The binder, an antibody Fv, covered a strongly charged surface of a Thoeris anti-defense 2-like domain-containing protein from an Altiarchaeales archaeon. This surface comprised a helical stretch near the N terminus, the adjacent loops and a short piece of strand. The structures and all effects on binding described here were predicted by computation, and none was measured.

Target sequence: MRIQEAIPTCKRERLYARPTSWKGQGRAVDLGQSLTSRVKEVTIINERGAAVGTDWSPTPEEILEDWELVEAQLLWKEQEG

Starting design: VH: EVQLVESGGGLVQPGGSLRLSCAASGFIFLLSSLHWVRQAPGKGLEWVGWIDIFDGETDYADSVKGRFTISADTSKNTAYLQMNSLRAEDTAVYYCARFLPGKGYWGQGTLVTVSS VL: DIQMTQSPSSLSASVGDRVTITCRASQDILSSLAWYQQKPGKAPKLLIYSASKLQSGVPSRFSGSGSGTDFTLTISSLQPEDFATYYCQQTLLTPLTFGQGTKVEIK

The two are predicted to dock like this:
């Protein structure tokens, strides 16, 4: 999907988002919080989905990619191996 | 495996109340949202409402606003649809659903019949 | 609220036919559209998400196209198991409204 579709969907469904080029890397951003805070790249720190965030600065190329939505459980699983 | 199991449907008189349950498993319930969708016999799908389980935010279709309330109990991994002031037009199969891009999870549905 | 208008309401077709169902949104929904198949007594099954992306396990004879307000579901060669009711749903903003459905029947 385009980033403009991902933002409202992430907020409503409580999902993370990533450019499709990040697939399998355990990386994602919290687009659902973009209206109230700086956008964070998230790291899942346990199997229960606890997350820590760092500021994310997108490149123009990343903004224009196809985006996919991911759950915390998938990101944790990708980080394990 | 994501599983959603509705229960609590039955026969109720107009003006009555009924509480439906959606028991959830296979995902992190606290970090999720859930939807209720209904389908009257022989009719199409109607979105009823939604809850963000983490912060308790809800929204409702105009047809049920003020009469229906969605809630969740994270200790039981269960969402609820409280239906008050029931009308004949509320007769439907009620589904709980999780709308993820590329994954649509639905329960089996529970029938609510509102009749005198 | 975003209204979804689905066309036709029903159609009759034979096995092997190409079937086309359309869905129109009352405002721009980008590509935030899902297509579902429903058989009697069953919950809906997701076929297409994001207007054109095929759900895993769904046969390649199903395809979706469109963006903005006009969307199409196509079944390239109808099979016996495809006789069902089909719904579009906009997935951009609550209320997440459905089209009224299209019943595909055996001719």
């Amino acid at each position: 999907m385009r980033i403009q579709e991902a933002i409202p969907t992430c907020k409503r469904e409580r999902l993370y988002a990533r450019p499709t080029s990040w697939k399998g890397q355990g990386r994602a951003v919290d687009l659902g919080q973009s209206l109230t805070s700086r956008v964070k790249e998230v790291t899942i720190i346990n199997e229960r989905g606890a997350a820590v965030g760092t500021d994310w600065s997108p490149t123009p190329e990343e903004i224009l990619e196809d985006w996919e939505l991911v759950e915390a459980q998938l990101l944790w699983k990708e980080q394990e191996g | 495996e994501v599983q959603l199991v509705e229960s609590g449907g039955g026969l109720v008189q107009p003006g009555g109340s009924l509480r439906l349950s959606c028991a959830a498993s296979g995902f992190i319930f606290l970090l999720s949202s859930l939807h209720w969708v209904r389908q009257a016999p022989g009719k199409g799908l109607e979105w009823v409402g939604w809850i963000d389980i983490f912060d308790g935010e809800t929204d409702y279709a105009d047809s049920v606003k003020g009469r229906f309330t969605i809630s969740a109990d994270t200790s039981k991994n269960t969402a609820y649809l409280q239906m008050n002031s029931l009308r004949a037009e509320d007769t439907a199969v009620y589904y709980c659903a999780r709308f993820l891009p590329g994954k649509g999870y639905w329960g089996q549905g529970t029938l609510v019949t509102v009749s005198s | 609220d975003i209204q979804m208008t689905q066309s036709p309401s029903s159609l009759s077709a034979s096995v092997g036919d190409r079937v086309t169902i359309t869905c129109r949104a009352s405002q721009d929904i980008l590509s935030s559209l899902a297509w579902y198949q429903q058989k009697p007594g069953k919950a809906p099954k997701l076929l297409i998400y994001s207007a054109s992306k095929l759900q895993s396990g769904v046969p390649s004879r199903f395809s979706g196209s469109g963006s903005g307000t006009d969307f199409t579901l196509t079944i390239s060669s109808l099979q016996p198991e495809d006789f069902a009711t089909y719904y579009c749903q906009q997935t951009l903003l609550t209320p997440l409204t459905f089209g009224q459905g299209t019943k595909v029947e055996i001719k």

HC and LC denote the binder's heavy and light variable domains, each numbered sequentially along the chain shown. In the starting model, target R12 was surrounded by HC S33, HC W50 and the LC CDR-L3 loop. Target E13 lay against HC H35, and target E5 against CDR-L1. Salt bridges joined HC D52 to target R14, HC R98 to target E71 and LC K53 to target D66. Each trial was built on and compared with the best design up to that point, termed the reference, which was initially the starting design.

## Trial 1: HC L31A and HC P101N

Adding HC L31A and HC P101N to the binder was predicted to make binding much weaker. In the reference, HC L31 in CDR-H1 rested against target G49, and HC P101 in CDR-H3 against target M1 and L69. The variant could not be placed reliably on the target, so its contacts were unknown. Shortening the leucine and replacing the rigid proline with a polar residue may have cost nonpolar packing or altered the loop's shape, but the edits could not be judged separately. Neither was kept.

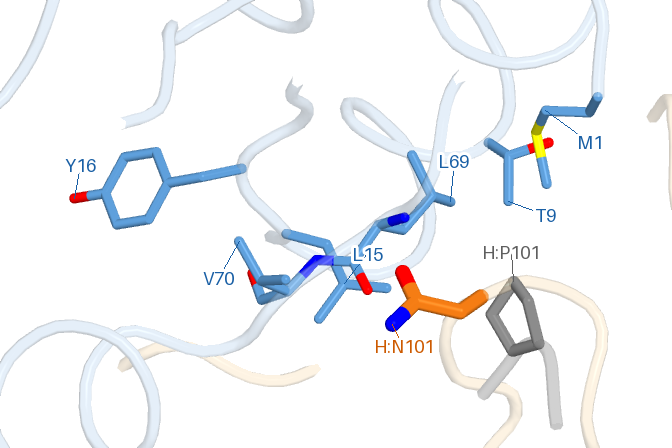
HC P101N near target M1, L15, L69 and V70, with the variant overlaid on the reference pose (old side chain gray, new side chain orange, target residues blue). Dashes in these pictures mark polar contacts in a single prediction; the description keeps to bonds found in a majority of the models.

## Trial 2: LC L93G

The predicted effect of LC L93G on binding was neutral. This CDR-L3 position only grazed target R12, whether it held leucine or glycine. Its neighbors supplied the closer contacts with that arginine, which probably explained why the side chain was dispensable. The reference was unchanged.

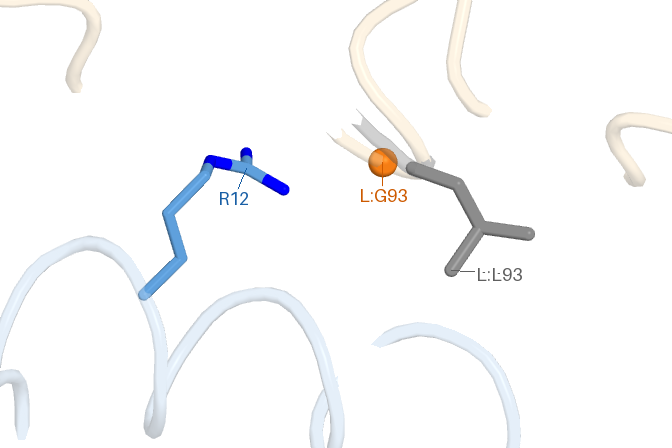
LC L93G and target R12.

## Trial 3: HC F99Y

The HC F99Y variant showed essentially unchanged predicted binding. The phenylalanine in CDR-H3 made only marginal contact with target E13, whereas the tyrosine, longer by a hydroxyl group, packed against it. Elsewhere, LC S32 lost its backbone hydrogen bond to target E5. These small changes may have offset each other, and the edit was not adopted.

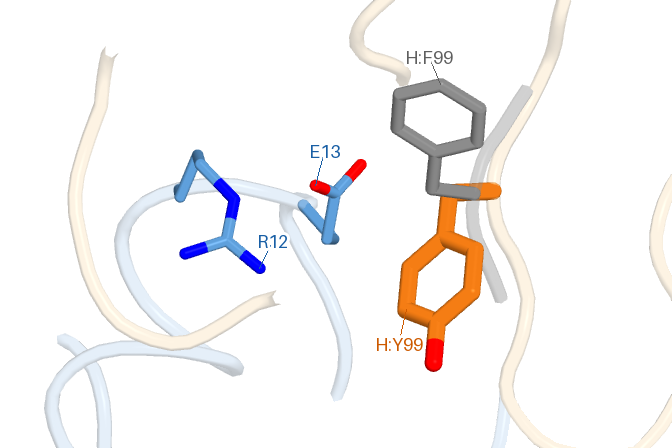
HC F99Y beside target R12 and E13.

## Trial 4: HC S33A

Introducing HC S33A was expected to make little difference to binding. The CDR-H1 serine had hydrogen bonded to the backbone of target R12 and packed against target E13, and alanine, lacking the hydroxyl, retained only the packing. HC D55 gained a salt bridge to target R14, while the LC S32 backbone hydrogen bond to target E5 disappeared. The hydroxyl thus appeared unnecessary, although the new salt bridge may have compensated for it. The reference was retained.

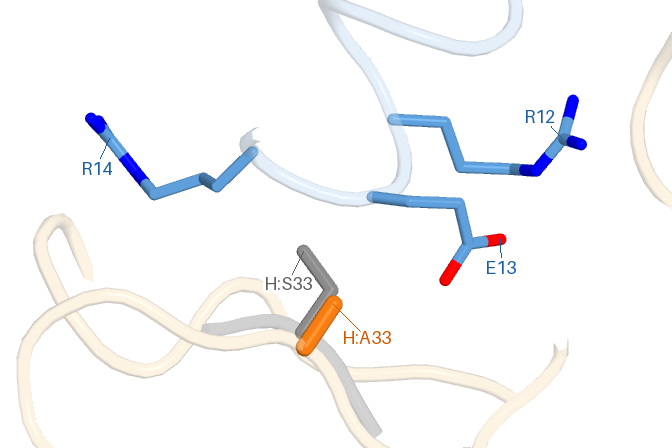
HC S33A with target R12, E13 and R14.

## Trial 5: HC I28L

The computed effect of HC I28L on binding was negligible. Isoleucine and leucine at this CDR-H1 position both lay against target R48 and Q73. The side chains have the same size and differ in branching, to which this contact seemed insensitive. The edit was not carried forward.

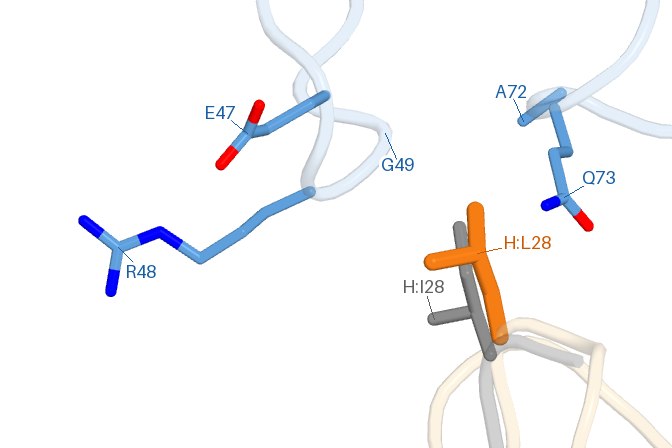
HC I28L near target E47, R48, G49 and Q73.

## Trial 6: HC S33E and HC R98S

The variant with HC S33E and HC R98S showed far poorer predicted binding. No dependable model of the complex emerged, so any explanation rested on the reference. There, HC S33 contacted target R12 and E13, and a glutamate in its place would have brought extra bulk and a like charge next to E13. Serine at HC 98, at the base of CDR-H3, could not have maintained the salt bridge to target E71. Either edit could have been responsible, and both were discarded.

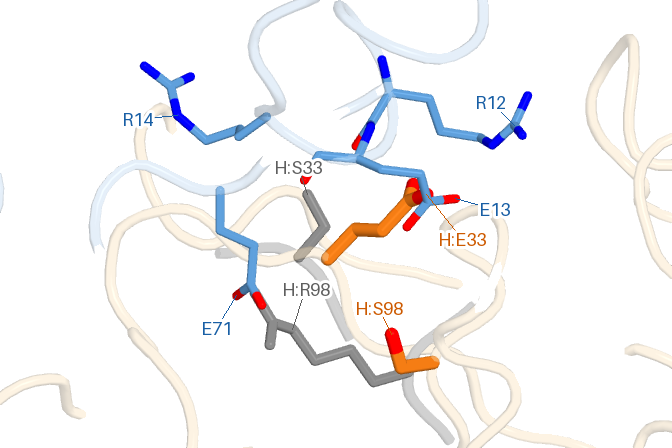
HC S33E and HC R98S with target R12, E13, R14 and E71, the variant being overlaid on the reference pose.

## Trial 7: HC S33A and LC Q55R

Adding HC S33A together with LC Q55R was predicted to make binding tighter. HC A33 again gave up the hydrogen bond to the target R12 backbone and stayed packed against target E13. LC 55, in CDR-L2, had no consistent contact with the target as either glutamine or arginine. Because HC S33A alone had been neutral, the gain pointed to LC Q55R or to the combination. The contacts did not explain it, although longer-range attraction to the target's acidic residues was one possibility. This variant became the reference.

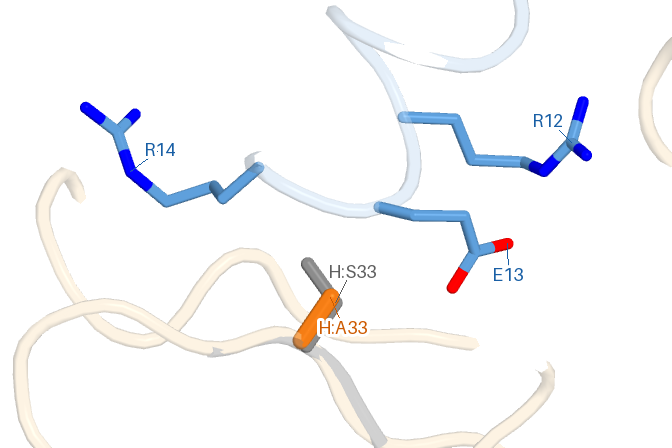
HC S33A beside target R12, E13 and R14.

## Trial 8: LC S31K

The predicted effect of LC S31K on binding was negative. The backbone hydrogen bond between this CDR-L1 position and target E5 was present with either residue. A lysine might seem well suited to a neighboring glutamate, but no salt bridge formed, and the contacts gave no clear reason for the decline. Serine was retained.

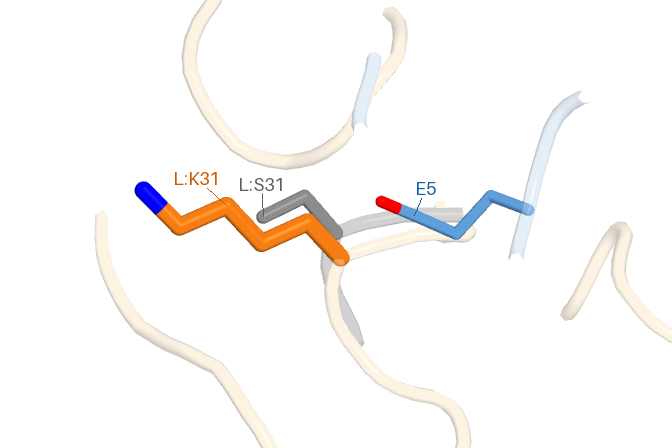
LC S31K and target E5.

## Trial 9: HC L30R

The HC L30R variant showed better predicted binding. The leucine in CDR-H1 had not engaged the target consistently, whereas the arginine formed a hydrogen bond to the backbone of target R48, in a loop. Arginine is long and can donate hydrogen bonds to a backbone carbonyl even when the partner residue is itself basic. This added contact probably accounted for the gain. The variant, which also carried HC S33A and LC Q55R, became the reference.

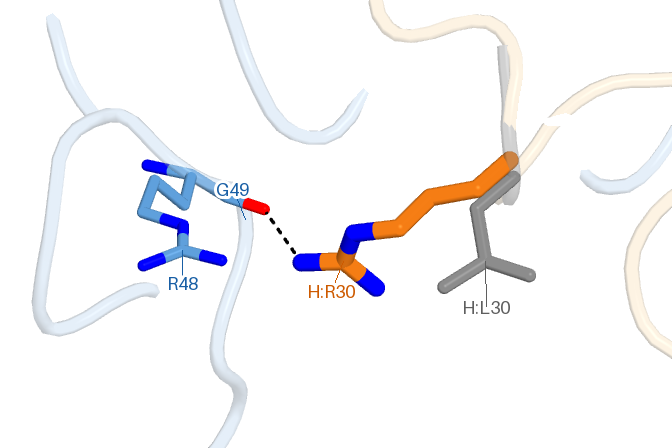
HC L30R with target R48 and G49.

## Trial 10: HC R98V

Introducing HC R98V was expected to weaken binding. The arginine's salt bridge to target E71 was lost, and the short, uncharged valine made no lasting contact with the target. The rest of CDR-H3 also shifted: HC P101 left target M1 for L15 and V70, and HC L100 lost its contact with L15. LC L92 gained packing against target E5. The new packing apparently did not make up for the lost charge pair, and the arginine was kept.

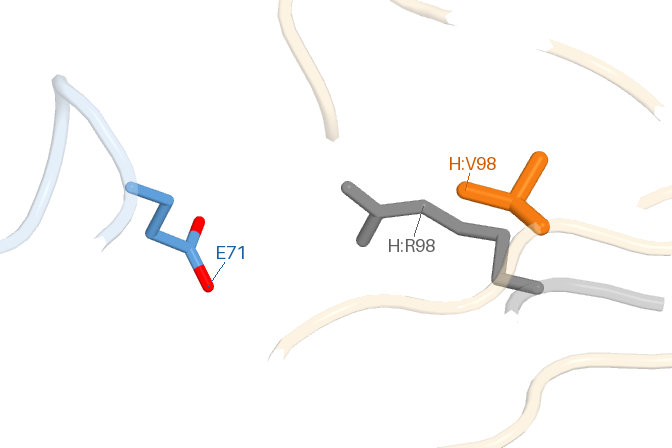
HC R98V and target E71.

## Trial 11: HC R98N and LC K53W

The computed effect of HC R98N with LC K53W on binding was strongly negative. HC N98 no longer engaged target E71. In CDR-L2, tryptophan packed against target D66 but could not reproduce the lysine's salt bridge, and LC T94 lost its packing against target R12. The decline exceeded that for HC R98V, which suggested an additional cost from losing the lysine, although asparagine might also have been less suitable than valine at HC 98. Neither edit was kept.

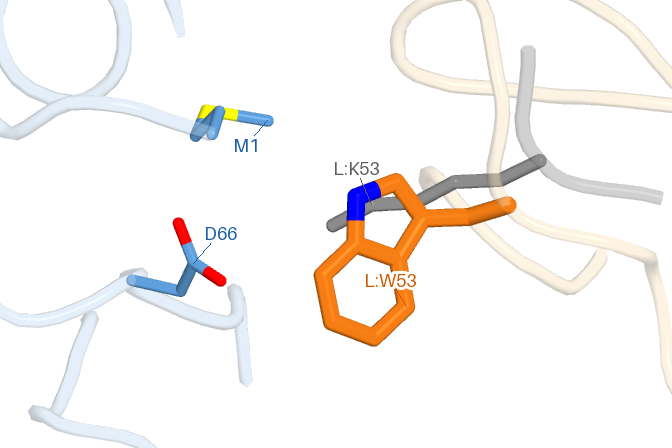
LC K53W near target M1 and D66.

## Trial 12: HC F54L

The HC F54L variant showed about the same predicted binding as the reference. Leucine packed against target R14 as the CDR-H2 phenylalanine had, and LC L30 picked up a contact with target Q4. A nonpolar side chain seemed sufficient here, with no evident need for an aromatic ring against the arginine. The reference stood.

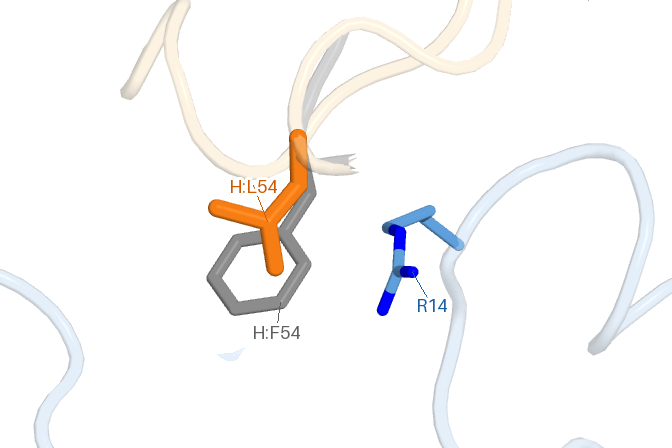
HC F54L and target R14.

## Trial 13: HC D52Q

Adding HC D52Q was predicted to leave binding much as it was. The CDR-H2 aspartate had both packed against target R14 and formed a salt bridge with it, and the neutral glutamine preserved only the packing. This charge pair therefore appeared to contribute little, perhaps because its attraction was offset by the cost of displacing water. The edit was not adopted.

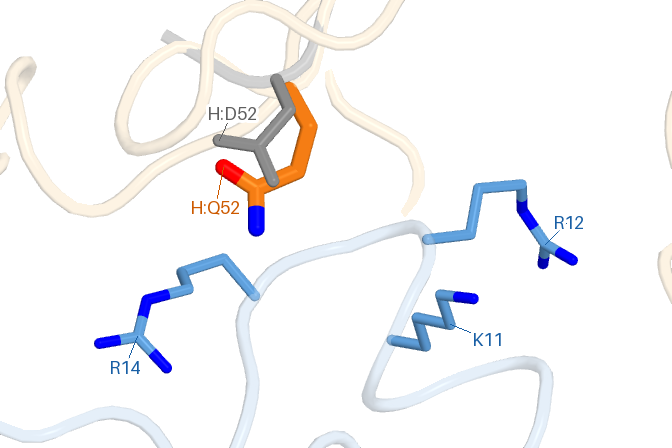
HC D52Q with target K11, R12 and R14.

## Trial 14: HC R98N and LC K53N

The predicted effect of HC R98N with LC K53N on binding was markedly negative. Neither asparagine held a stable contact with the target, so the salt bridges to target E71 and D66 were gone. HC P101 moved from target M1 to L15, and LC T94 came away from target R12. The resemblance to trial 11 suggested that the loss of positive charge, rather than the bulk of tryptophan, had been the main problem, though the share of each position remained unresolved. The reference was unchanged.

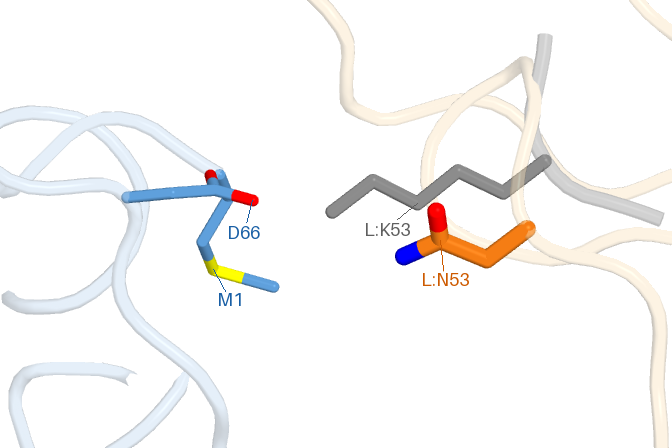
LC K53N near target M1 and D66.

## Trial 15: HC D52K and LC K53N

The variant with HC D52K and LC K53N showed much poorer predicted binding. HC K52 gave up the aspartate's contacts with target R14 and instead hydrogen bonded to the backbone of target K11, while HC W50 lost its hydrogen bond to the target R12 backbone. LC N53 again failed to engage target D66. As neutral glutamine had been tolerated at HC 52, lysine may have been repelled by the basic target residues nearby, but this could not be separated from the effect of LC K53N. Both edits were discarded.

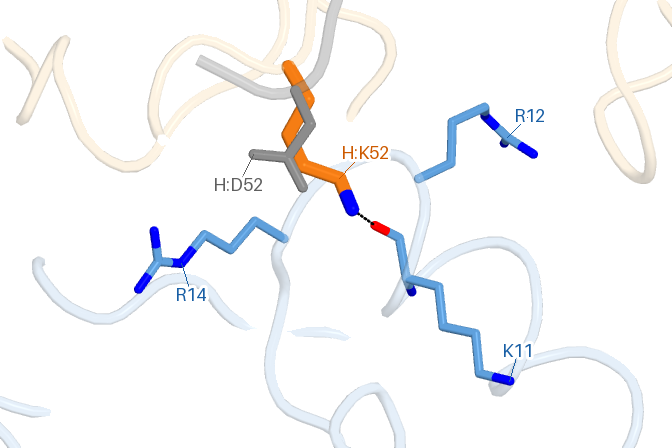
HC D52K with target K11, R12 and R14.

## Final design and preferences of the target

The best design was that of trial 9, which carried HC L30R, HC S33A and LC Q55R. Its predicted binding was far better than that of the starting design, and its interface was modelled with moderate confidence.

Final design: VH: EVQLVESGGGLVQPGGSLRLSCAASGFIFRLSALHWVRQAPGKGLEWVGWIDIFDGETDYADSVKGRFTISADTSKNTAYLQMNSLRAEDTAVYYCARFLPGKGYWGQGTLVTVSS VL: DIQMTQSPSSLSASVGDRVTITCRASQDILSSLAWYQQKPGKAPKLLIYSASKLRSGVPSRFSGSGSGTDFTLTISSLQPEDFATYYCQQTLLTPLTFGQGTKVEIK

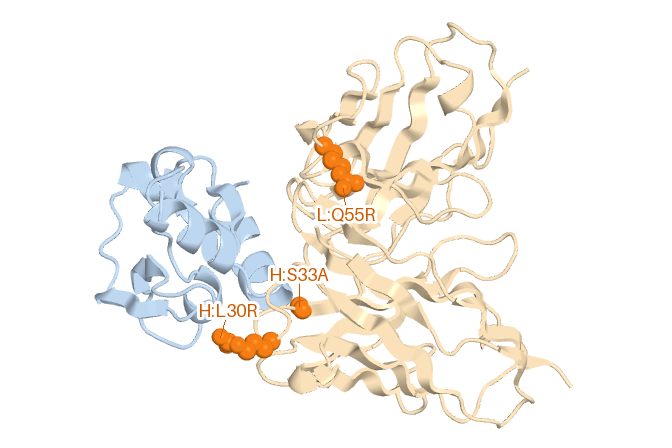
The final complex, with the target in pale blue, the binder in pale orange and the side chains that differ from the starting design as orange spheres.

The predictions favored basic residues facing the target's acidic loop positions. The evidence was clearest for arginine at HC 98, opposite target E71, while support for lysine at LC 53, opposite target D66, came only from paired edits. They also favored arginine at HC 30, which reached the target R48 backbone, and arginine at LC 55 in combination with a small alanine at HC 33.

At the center of the modelled interface, HC W50 and LC T91, L92, T94 and L96 enclosed target R12, HC H35 hydrogen bonded to target E13, and LC L30, S31 and S32 met target E5. Of these, only LC S31 was edited, and serine was preferred to lysine. Leucine served as well as the original nonpolar residues at HC 28 and HC 54, and tyrosine at HC 99, glutamine at HC 52 and glycine at LC 93 were tolerated.

The predictions argued against removing the positive charge at HC 98 or adding one at LC 31. Less certainly, because the edits came in pairs, they disfavored replacing LC K53, placing glutamate at HC 33 or lysine at HC 52 near like charges on the target, and giving up the nonpolar packing of HC L31 and HC P101 together.